The target is a DUF4926 domain-containing protein from Pseudomonadota, or possibly one domain of it, with the sequence: MIYKQYSVVKLKKLNRDFCKEDSIFGDSLPKVGDEAAIVEVYTEPTIGYELECVSENGDTSWLVTFSPEDAVFEVVYEST

The starting binder is an antibody Fv, numbered sequentially along each of its chains, VH and VL: VH: EVQLVESGGGLVQPGGSLRLSCAASGFTIKHYIMSWVRQAPGKGLEWVATILPVGKTTYYLDSVKGRFTISRDSSKNTLYLQMNSLRAEDTAVYYCAPFSRRGFEYWGQGTLVTVSS VL: DIQMTQSPSSLSASVGDRVTITCKASQNIYDRLAWYQQKPGKAPKTLIYLANYLQTGVPSRFSGSGSGTDFTLTISSLQPEDFATYFCLQNRSSHLTFGQGTKVEIK

The site combines exposed nonpolar side chains, including target Tyr6, Phe25, Val39, Tyr42 and Leu63, with acidic ones such as Glu21, Glu40 and Glu52. CDR-H2 lies against target Phe25, Glu52 and the Asn57–Thr60 loop, CDR-H3 meets target Tyr42, and VL reaches target Glu21, Phe25 and Pro45. All structures and binding effects described here are predicted by computation, not measured in a laboratory. Each trial mutates the best design so far, called the template, and is compared with it.

Trial 1 puts arginine in place of VH Gly55, tyrosine in place of VH Arg101 and glycine in place of VL Ser93. Predicted binding is weaker. In the template, the backbones of Gly55 and Arg101 hydrogen-bond to target Glu52 and Tyr42 respectively, while Ser93 only grazes target Ile24. The variant has no reliable docked structure, and the loss cannot be assigned to one mutation.

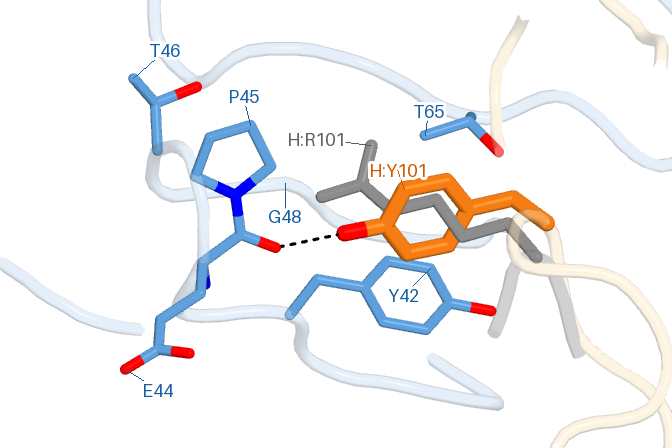
Tyrosine in place of VH Arg101 near target Tyr42, Glu44 and Pro45, with the old side chain gray, the new one orange and target residues blue. These views use one predicted model apiece and draw its polar contacts as dashes; the text follows the consensus of the predictions, so the two can differ.

Trial 2, with glutamate in place of VH Tyr59 and tryptophan in place of VL Tyr53, gives a predicted loss. Tyr59 rests against target Phe25 and hydrogen-bonds to the backbone of target Gly26; Tyr53 covers target Pro45. The new arrangement is uncertain, but glutamate may be unwelcome on an already acidic surface, or tryptophan too large.

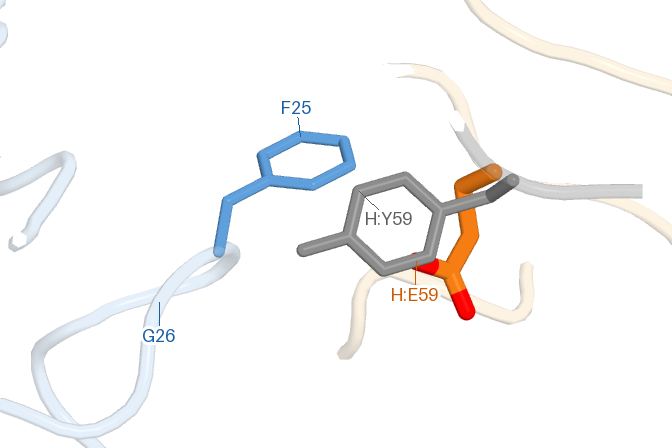
Glutamate in place of VH Tyr59, beside target Phe25 and Gly26.

Trial 3 has serine in place of VH Thr57, and the modelled interface improves. Threonine hydrogen-bonds to both the backbone and side chain of target Thr60, whereas serine keeps only the backbone bond. The contacts do not explain the gain, although shedding a methyl group might ease the fit of CDR-H2. Ser57 enters the template.

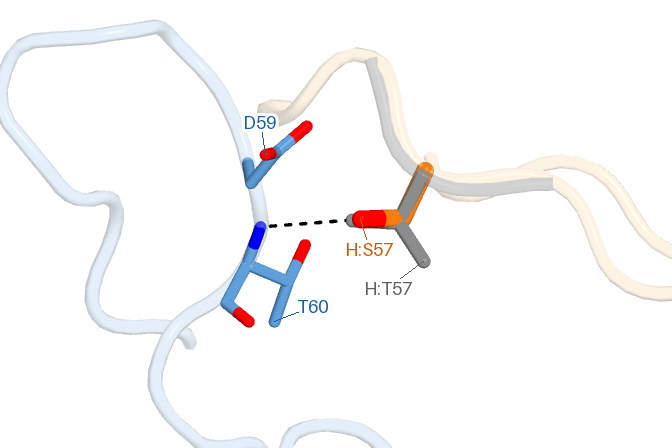
Serine in place of VH Thr57, beside target Asp59 and Thr60.

Trial 4 places tyrosine in place of VH Ile33 and is predicted to bind much worse. Isoleucine in CDR-H1 nestles against target Phe25 and Leu63. With tyrosine, no dependable complex emerges, suggesting that this nonpolar space cannot take a long, rigid ring with a polar tip.

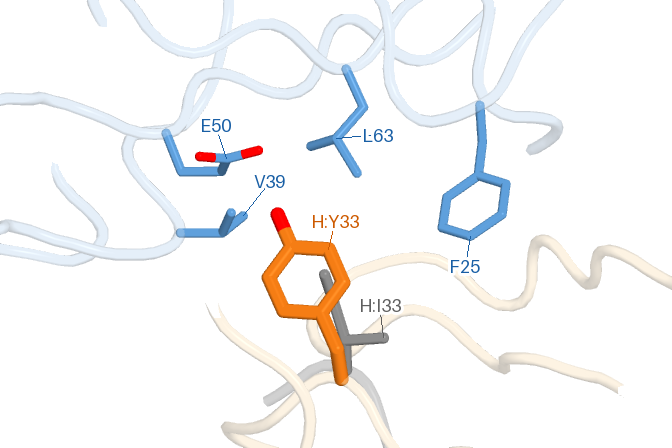
Tyrosine in place of VH Ile33, among target Phe25, Val39, Glu50 and Leu63.

Trial 5 combines arginine in place of VH Leu52 with tyrosine in place of VH Gly55, for a large predicted loss. Leu52 normally lies against target Phe25 and Thr60, and Gly55 brings its backbone to target Glu52. The variant's placement is unresolved. A charge in the nonpolar patch or a bulky side chain in the turn could each be responsible.

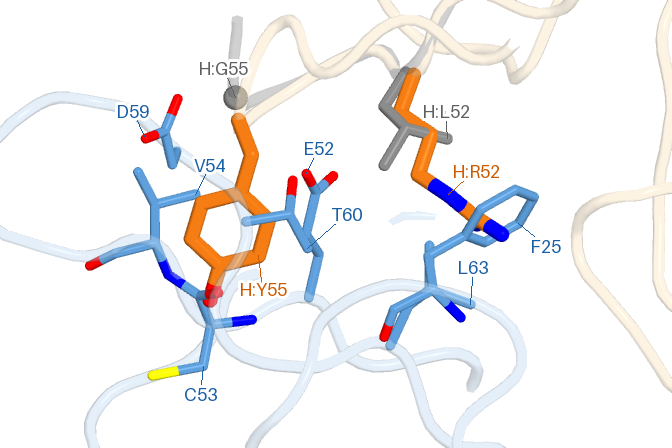
Arginine in place of VH Leu52 and tyrosine in place of VH Gly55, overlaid on the template's pose near target Phe25, Glu52 and Thr60.

Trial 6 tests tyrosine in place of VH Leu52 alone. The modelled interface deteriorates sharply, and again no trustworthy binding mode appears. The space that leucine occupies beside target Phe25 and Thr60 probably cannot accommodate a tyrosine ring.

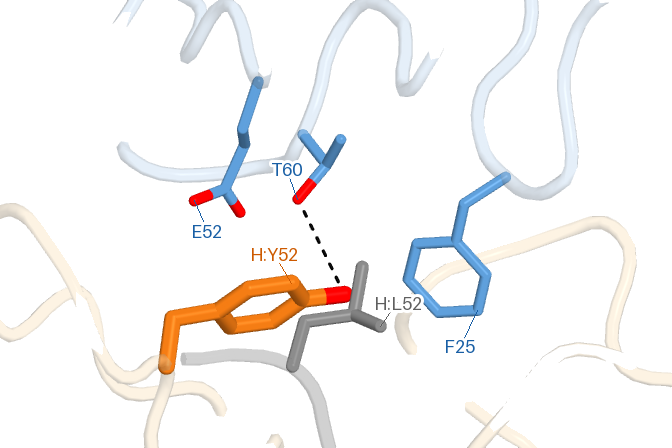
Tyrosine in place of VH Leu52, near target Phe25, Glu52 and Thr60.

Trial 7 introduces methionine in place of VH Leu52 and aspartate in place of VH Arg102. Predicted binding is much stronger. Methionine keeps leucine's contacts with target Phe25 and Thr60 and also reaches target Glu52 and Leu63, plausibly because its unbranched chain can bend to fit. Asp102 gives up arginine's salt bridge to target Glu40 and only brushes target Tyr42. Elsewhere, VH Val54 picks up target Ala37, while VL Leu50 leaves target Pro45. This trial cannot divide the credit, and both mutations are carried forward.

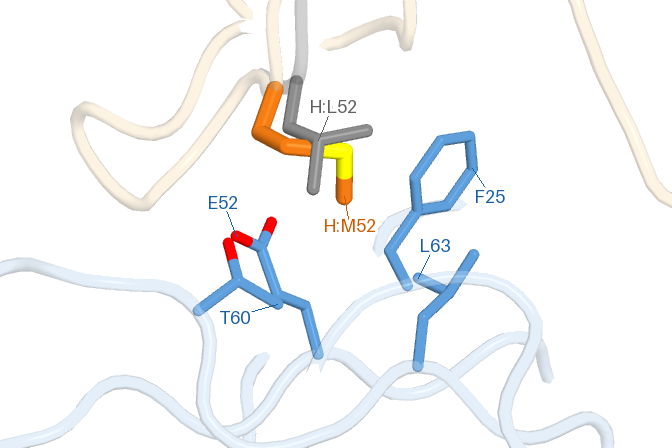
Methionine in place of VH Leu52, among target Phe25, Glu52, Thr60 and Leu63.

Trial 8 uses arginine in place of VH His31, alanine in place of VH Pro53 and tyrosine in place of VL His95. The result is a predicted gain. Arg31 keeps histidine's contact with target Tyr6 and adds a backbone hydrogen bond to it. Ala53 meets target Val39 as proline did, and neither residue at VL 95 holds a lasting target contact. VL Leu50 also returns to target Pro45. The new bond may help, but its effect is not isolated. All three mutations join the template.

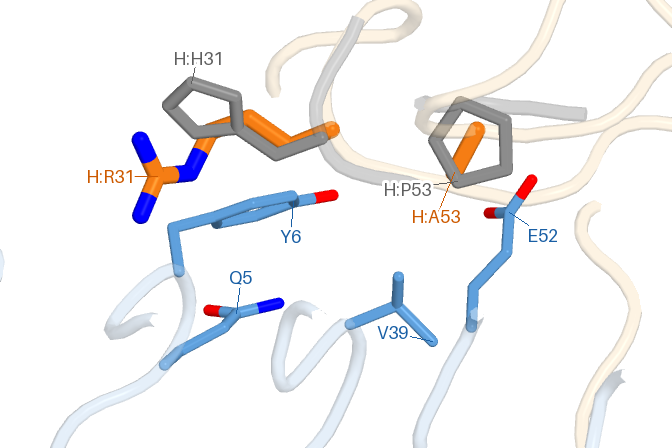
Arginine in place of VH His31 and alanine in place of VH Pro53, near target Tyr6 and Val39.

Trial 9, with isoleucine in place of VH Tyr59 and asparagine in place of VH Phe99, is predicted to bind far worse. Isoleucine still touches target Phe25 but has no hydroxyl for the backbone of target Gly26. Asparagine loses phenylalanine's packing against target Ile24 and Phe25. Although VH Ser57 now meets Phe25, VH Thr50 slips off it, and VH Met52 leaves target Thr60 and Leu63. The whole cluster appears to loosen.

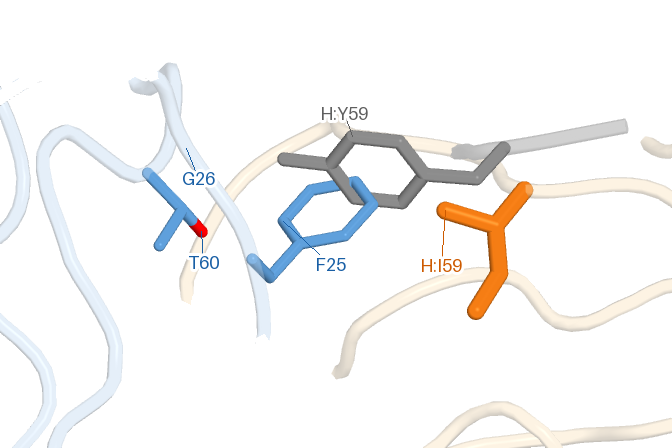
Isoleucine in place of VH Tyr59, near target Phe25, Gly26 and Thr60.

Trial 10 restores arginine in place of VH Asp102, and predicted binding is much weaker. Arginine lies against target Tyr42 and hydrogen-bonds to the backbone of target Glu44, but VH Arg101 loses its own bond to that backbone. VL Leu50 also loses target Pro45, and VL Arg92 its salt bridge to target Asp22. Aspartate thus matters in this template despite scarcely meeting the target, perhaps because it leaves neighbouring residues free to make their contacts.

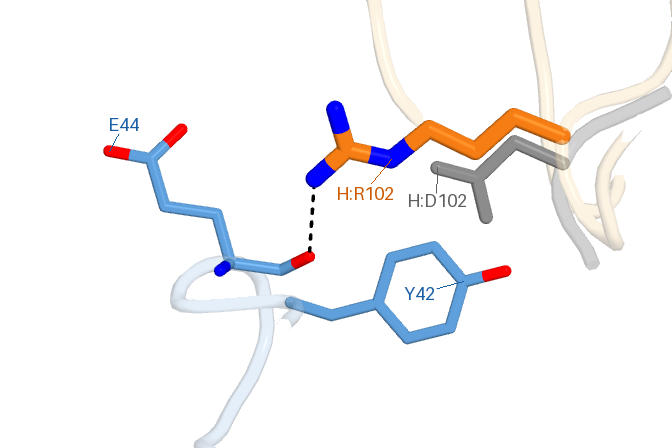
Arginine in place of VH Asp102, beside target Tyr42 and Glu44.

Trial 11 pairs methionine in place of VH Thr50 with phenylalanine in place of VL Tyr53. The modelled interface deteriorates greatly. Position 50 still meets target Phe25 and position 53 still meets target Pro45, so the contacts offer no explanation. Crowding by methionine or removal of the tyrosine hydroxyl could contribute.

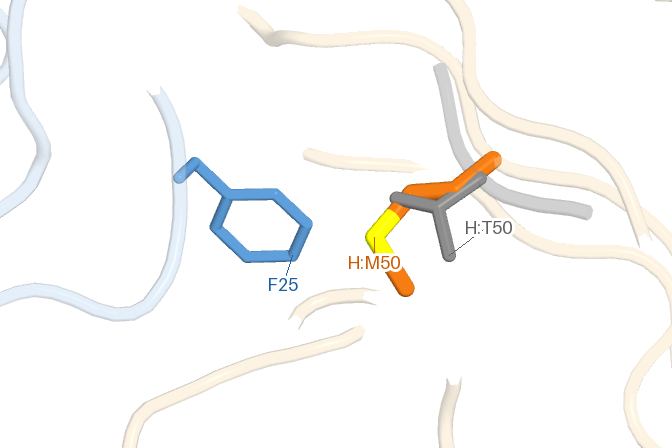
Methionine in place of VH Thr50, beside target Phe25.

Trial 12 puts tyrosine in place of both VH Met52 and VL Arg92, giving a large predicted loss. The template's methionine touches target Phe25, Glu52, Thr60 and Leu63, while its arginine bonds to the backbone of target Glu21 and pairs with target Asp22. The variant cannot be positioned with confidence. Tyrosine at 52 may suffice to explain this, as trial 6 suggests, so the cost at 92 is unknown.

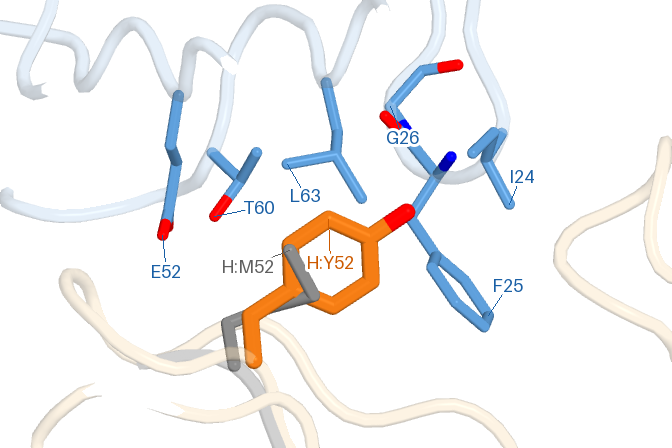
Tyrosine in place of VH Met52, overlaid on the template's pose near target Phe25, Glu52, Thr60 and Leu63.

Trial 13 has glutamate in place of VH Arg101 and is predicted to bind much worse. Arginine lies along target Tyr42 and Thr65 and hydrogen-bonds to Tyr42 and the backbone of target Glu44. Glutamate yields no convincing complex. It is shorter, cannot donate that side-chain bond and is probably repelled by nearby target carboxylates.

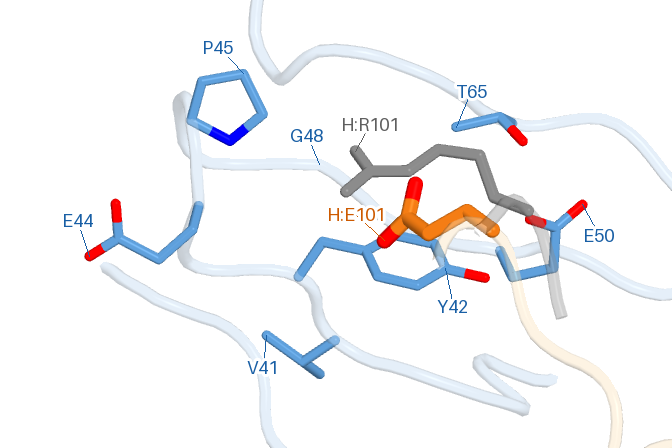
Glutamate in place of VH Arg101, overlaid on the template's pose near target Tyr42, Glu44, Glu50 and Thr65.

Trial 14 brings asparagine in place of VH Ser100 and proline in place of VL Ser93. Predicted binding is far weaker, and the Fv shifts on the target. Asparagine loses serine's contact with target Tyr42. Position 93, formerly just within reach of target Ile24, now meets target Glu40 and Glu50, and VL Tyr30 moves onto target Tyr42, Glu44 and Pro45. These additions apparently cannot repay the contacts that VH Ile33, Met52 and Ala53 lose with target Leu63, Thr60 and Val39 respectively.

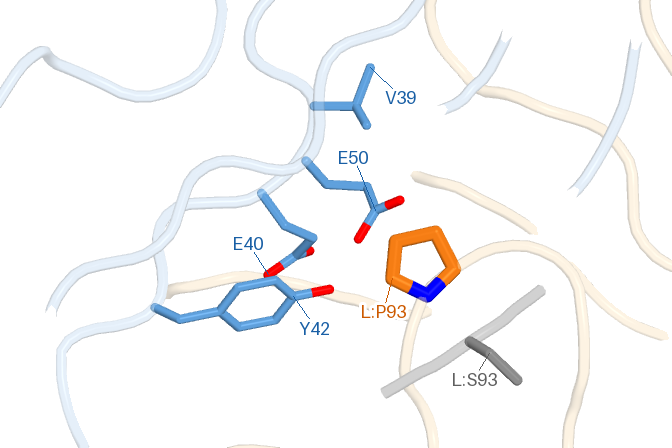
Proline in place of VL Ser93, with the template overlaid on the new pose near target Glu40, Tyr42 and Glu50.

Trial 15, with tyrosine in place of both VH Val54 and VH Asp102, produces a predicted loss. Tyr54 retains valine's contacts with target Ala37, Glu52 and Val54 and adds target Tyr6. Tyr102 lies against target Tyr42 and Glu44 and bonds to the Glu44 backbone. VH Tyr32 and Arg101 also gain target Glu40 and Thr46 respectively. This broader interface does not account for the result, though giving up Asp102 is costly in trial 10 too.

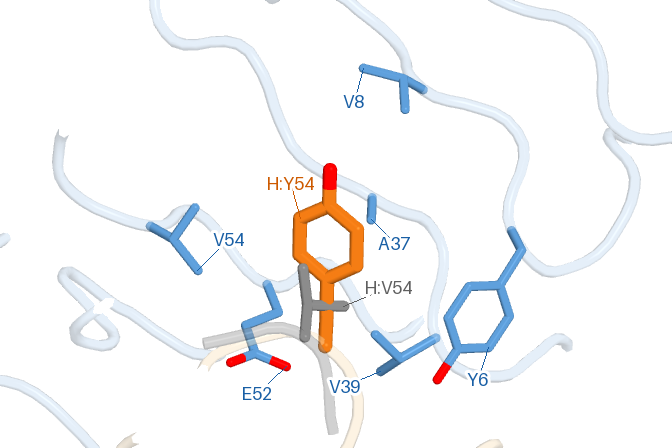
Tyrosine in place of VH Val54, near target Tyr6, Ala37, Glu52 and Val54.

Trial 16 returns leucine in place of VH Met52 and adds tyrosine in place of VL Arg32. The modelled interface deteriorates steeply. Leucine keeps target Phe25, Glu52 and Thr60 but falls short of Leu63, and Tyr32 loses arginine's faint contact with target Thr65. Methionine's reach may matter, but so may the positive charge removed from VL.

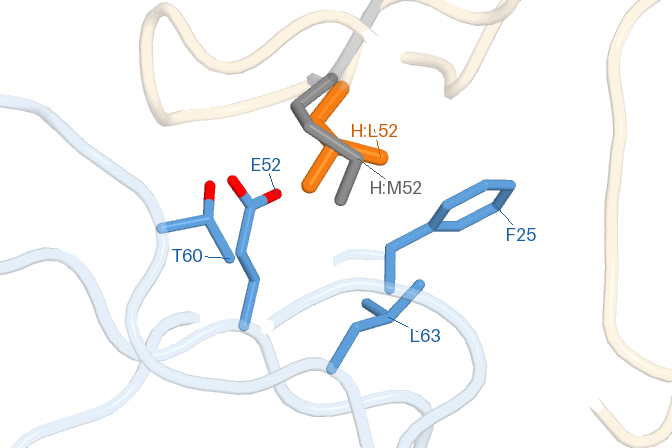
Leucine in place of VH Met52, among target Phe25, Glu52, Thr60 and Leu63.

Trial 17 tests arginine in place of VH Tyr59. There is a large predicted loss, with no well-defined complex. Tyrosine offers a ring to target Phe25 and a hydroxyl to the backbone of target Gly26. Neither glutamate, isoleucine nor arginine supplies that combination, which may be why every variant carrying one of them here is predicted to bind worse.

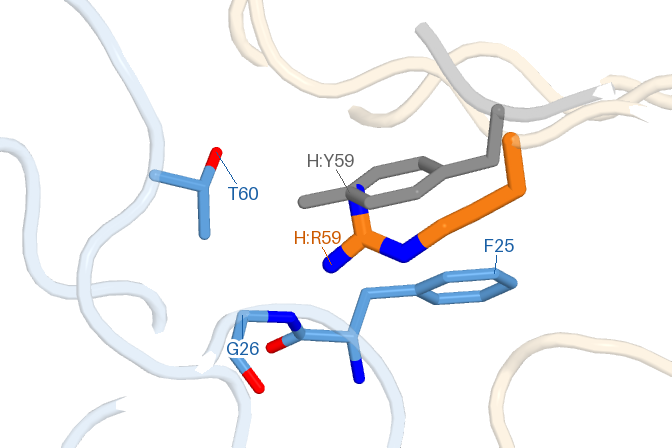
Arginine in place of VH Tyr59, overlaid on the template's pose near target Phe25, Gly26 and Thr60.

Trial 18 has leucine in place of VL Ser93, and predicted binding is essentially unchanged. A glancing contact with target Ile24 gives way to packing against target Glu21, which suggests spare room at this edge but little to gain. The template keeps serine.

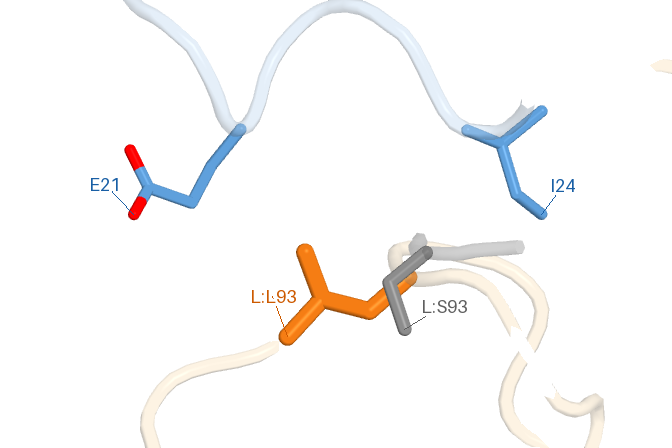
Leucine in place of VL Ser93, near target Glu21 and Ile24.

The best design is the template from trial 8, carrying VH Arg31, Met52, Ala53, Ser57 and Asp102 together with VL Tyr95. Its interface is modelled with confidence, and it is predicted to bind far better than the starting Fv: VH: EVQLVESGGGLVQPGGSLRLSCAASGFTIKRYIMSWVRQAPGKGLEWVATIMAVGKSTYYLDSVKGRFTISRDSSKNTLYLQMNSLRAEDTAVYYCAPFSRDGFEYWGQGTLVTVSS VL: DIQMTQSPSSLSASVGDRVTITCKASQNIYDRLAWYQQKPGKAPKTLIYLANYLQTGVPSRFSGSGSGTDFTLTISSLQPEDFATYFCLQNRSSYLTFGQGTKVEIK

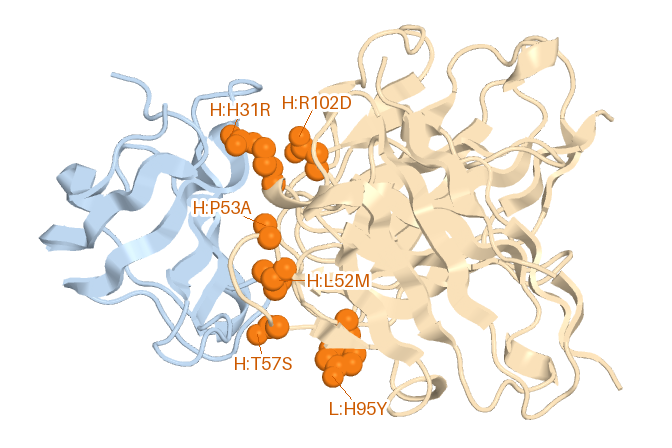
The final complex, with the target pale blue, the binder pale orange and side chains that differ from the start shown as orange spheres.

The predictions favor a closely fitted nonpolar cluster around target Phe25 and Leu63: aliphatic Ile33, small Thr50, flexible Met52 and aromatic Tyr59 and Phe99, all in VH. Tyrosine at VH 33 or 52 and arginine at VH 59 are to be avoided. The rest of CDR-H2 does best with small residues at 53 to 55 and serine at 57, and it hydrogen-bonds to target Glu52 and the Asn57–Thr60 loop.

Around this cluster, the favored design sets VH Arg31 against target Tyr6, VH Arg101 along target Tyr42 and Glu44, VL Arg92 opposite target Asp22, and VL Leu50 and Tyr53 over target Pro45. Of these, only Arg101 is tested alone, and there the predictions reject glutamate. Yet this acidic target does not reward positive charge everywhere, since aspartate is strongly preferred to arginine at neighbouring VH 102. The predictions favor side chains that fit and preserve their neighbours' interactions over larger ones that merely touch more of the target.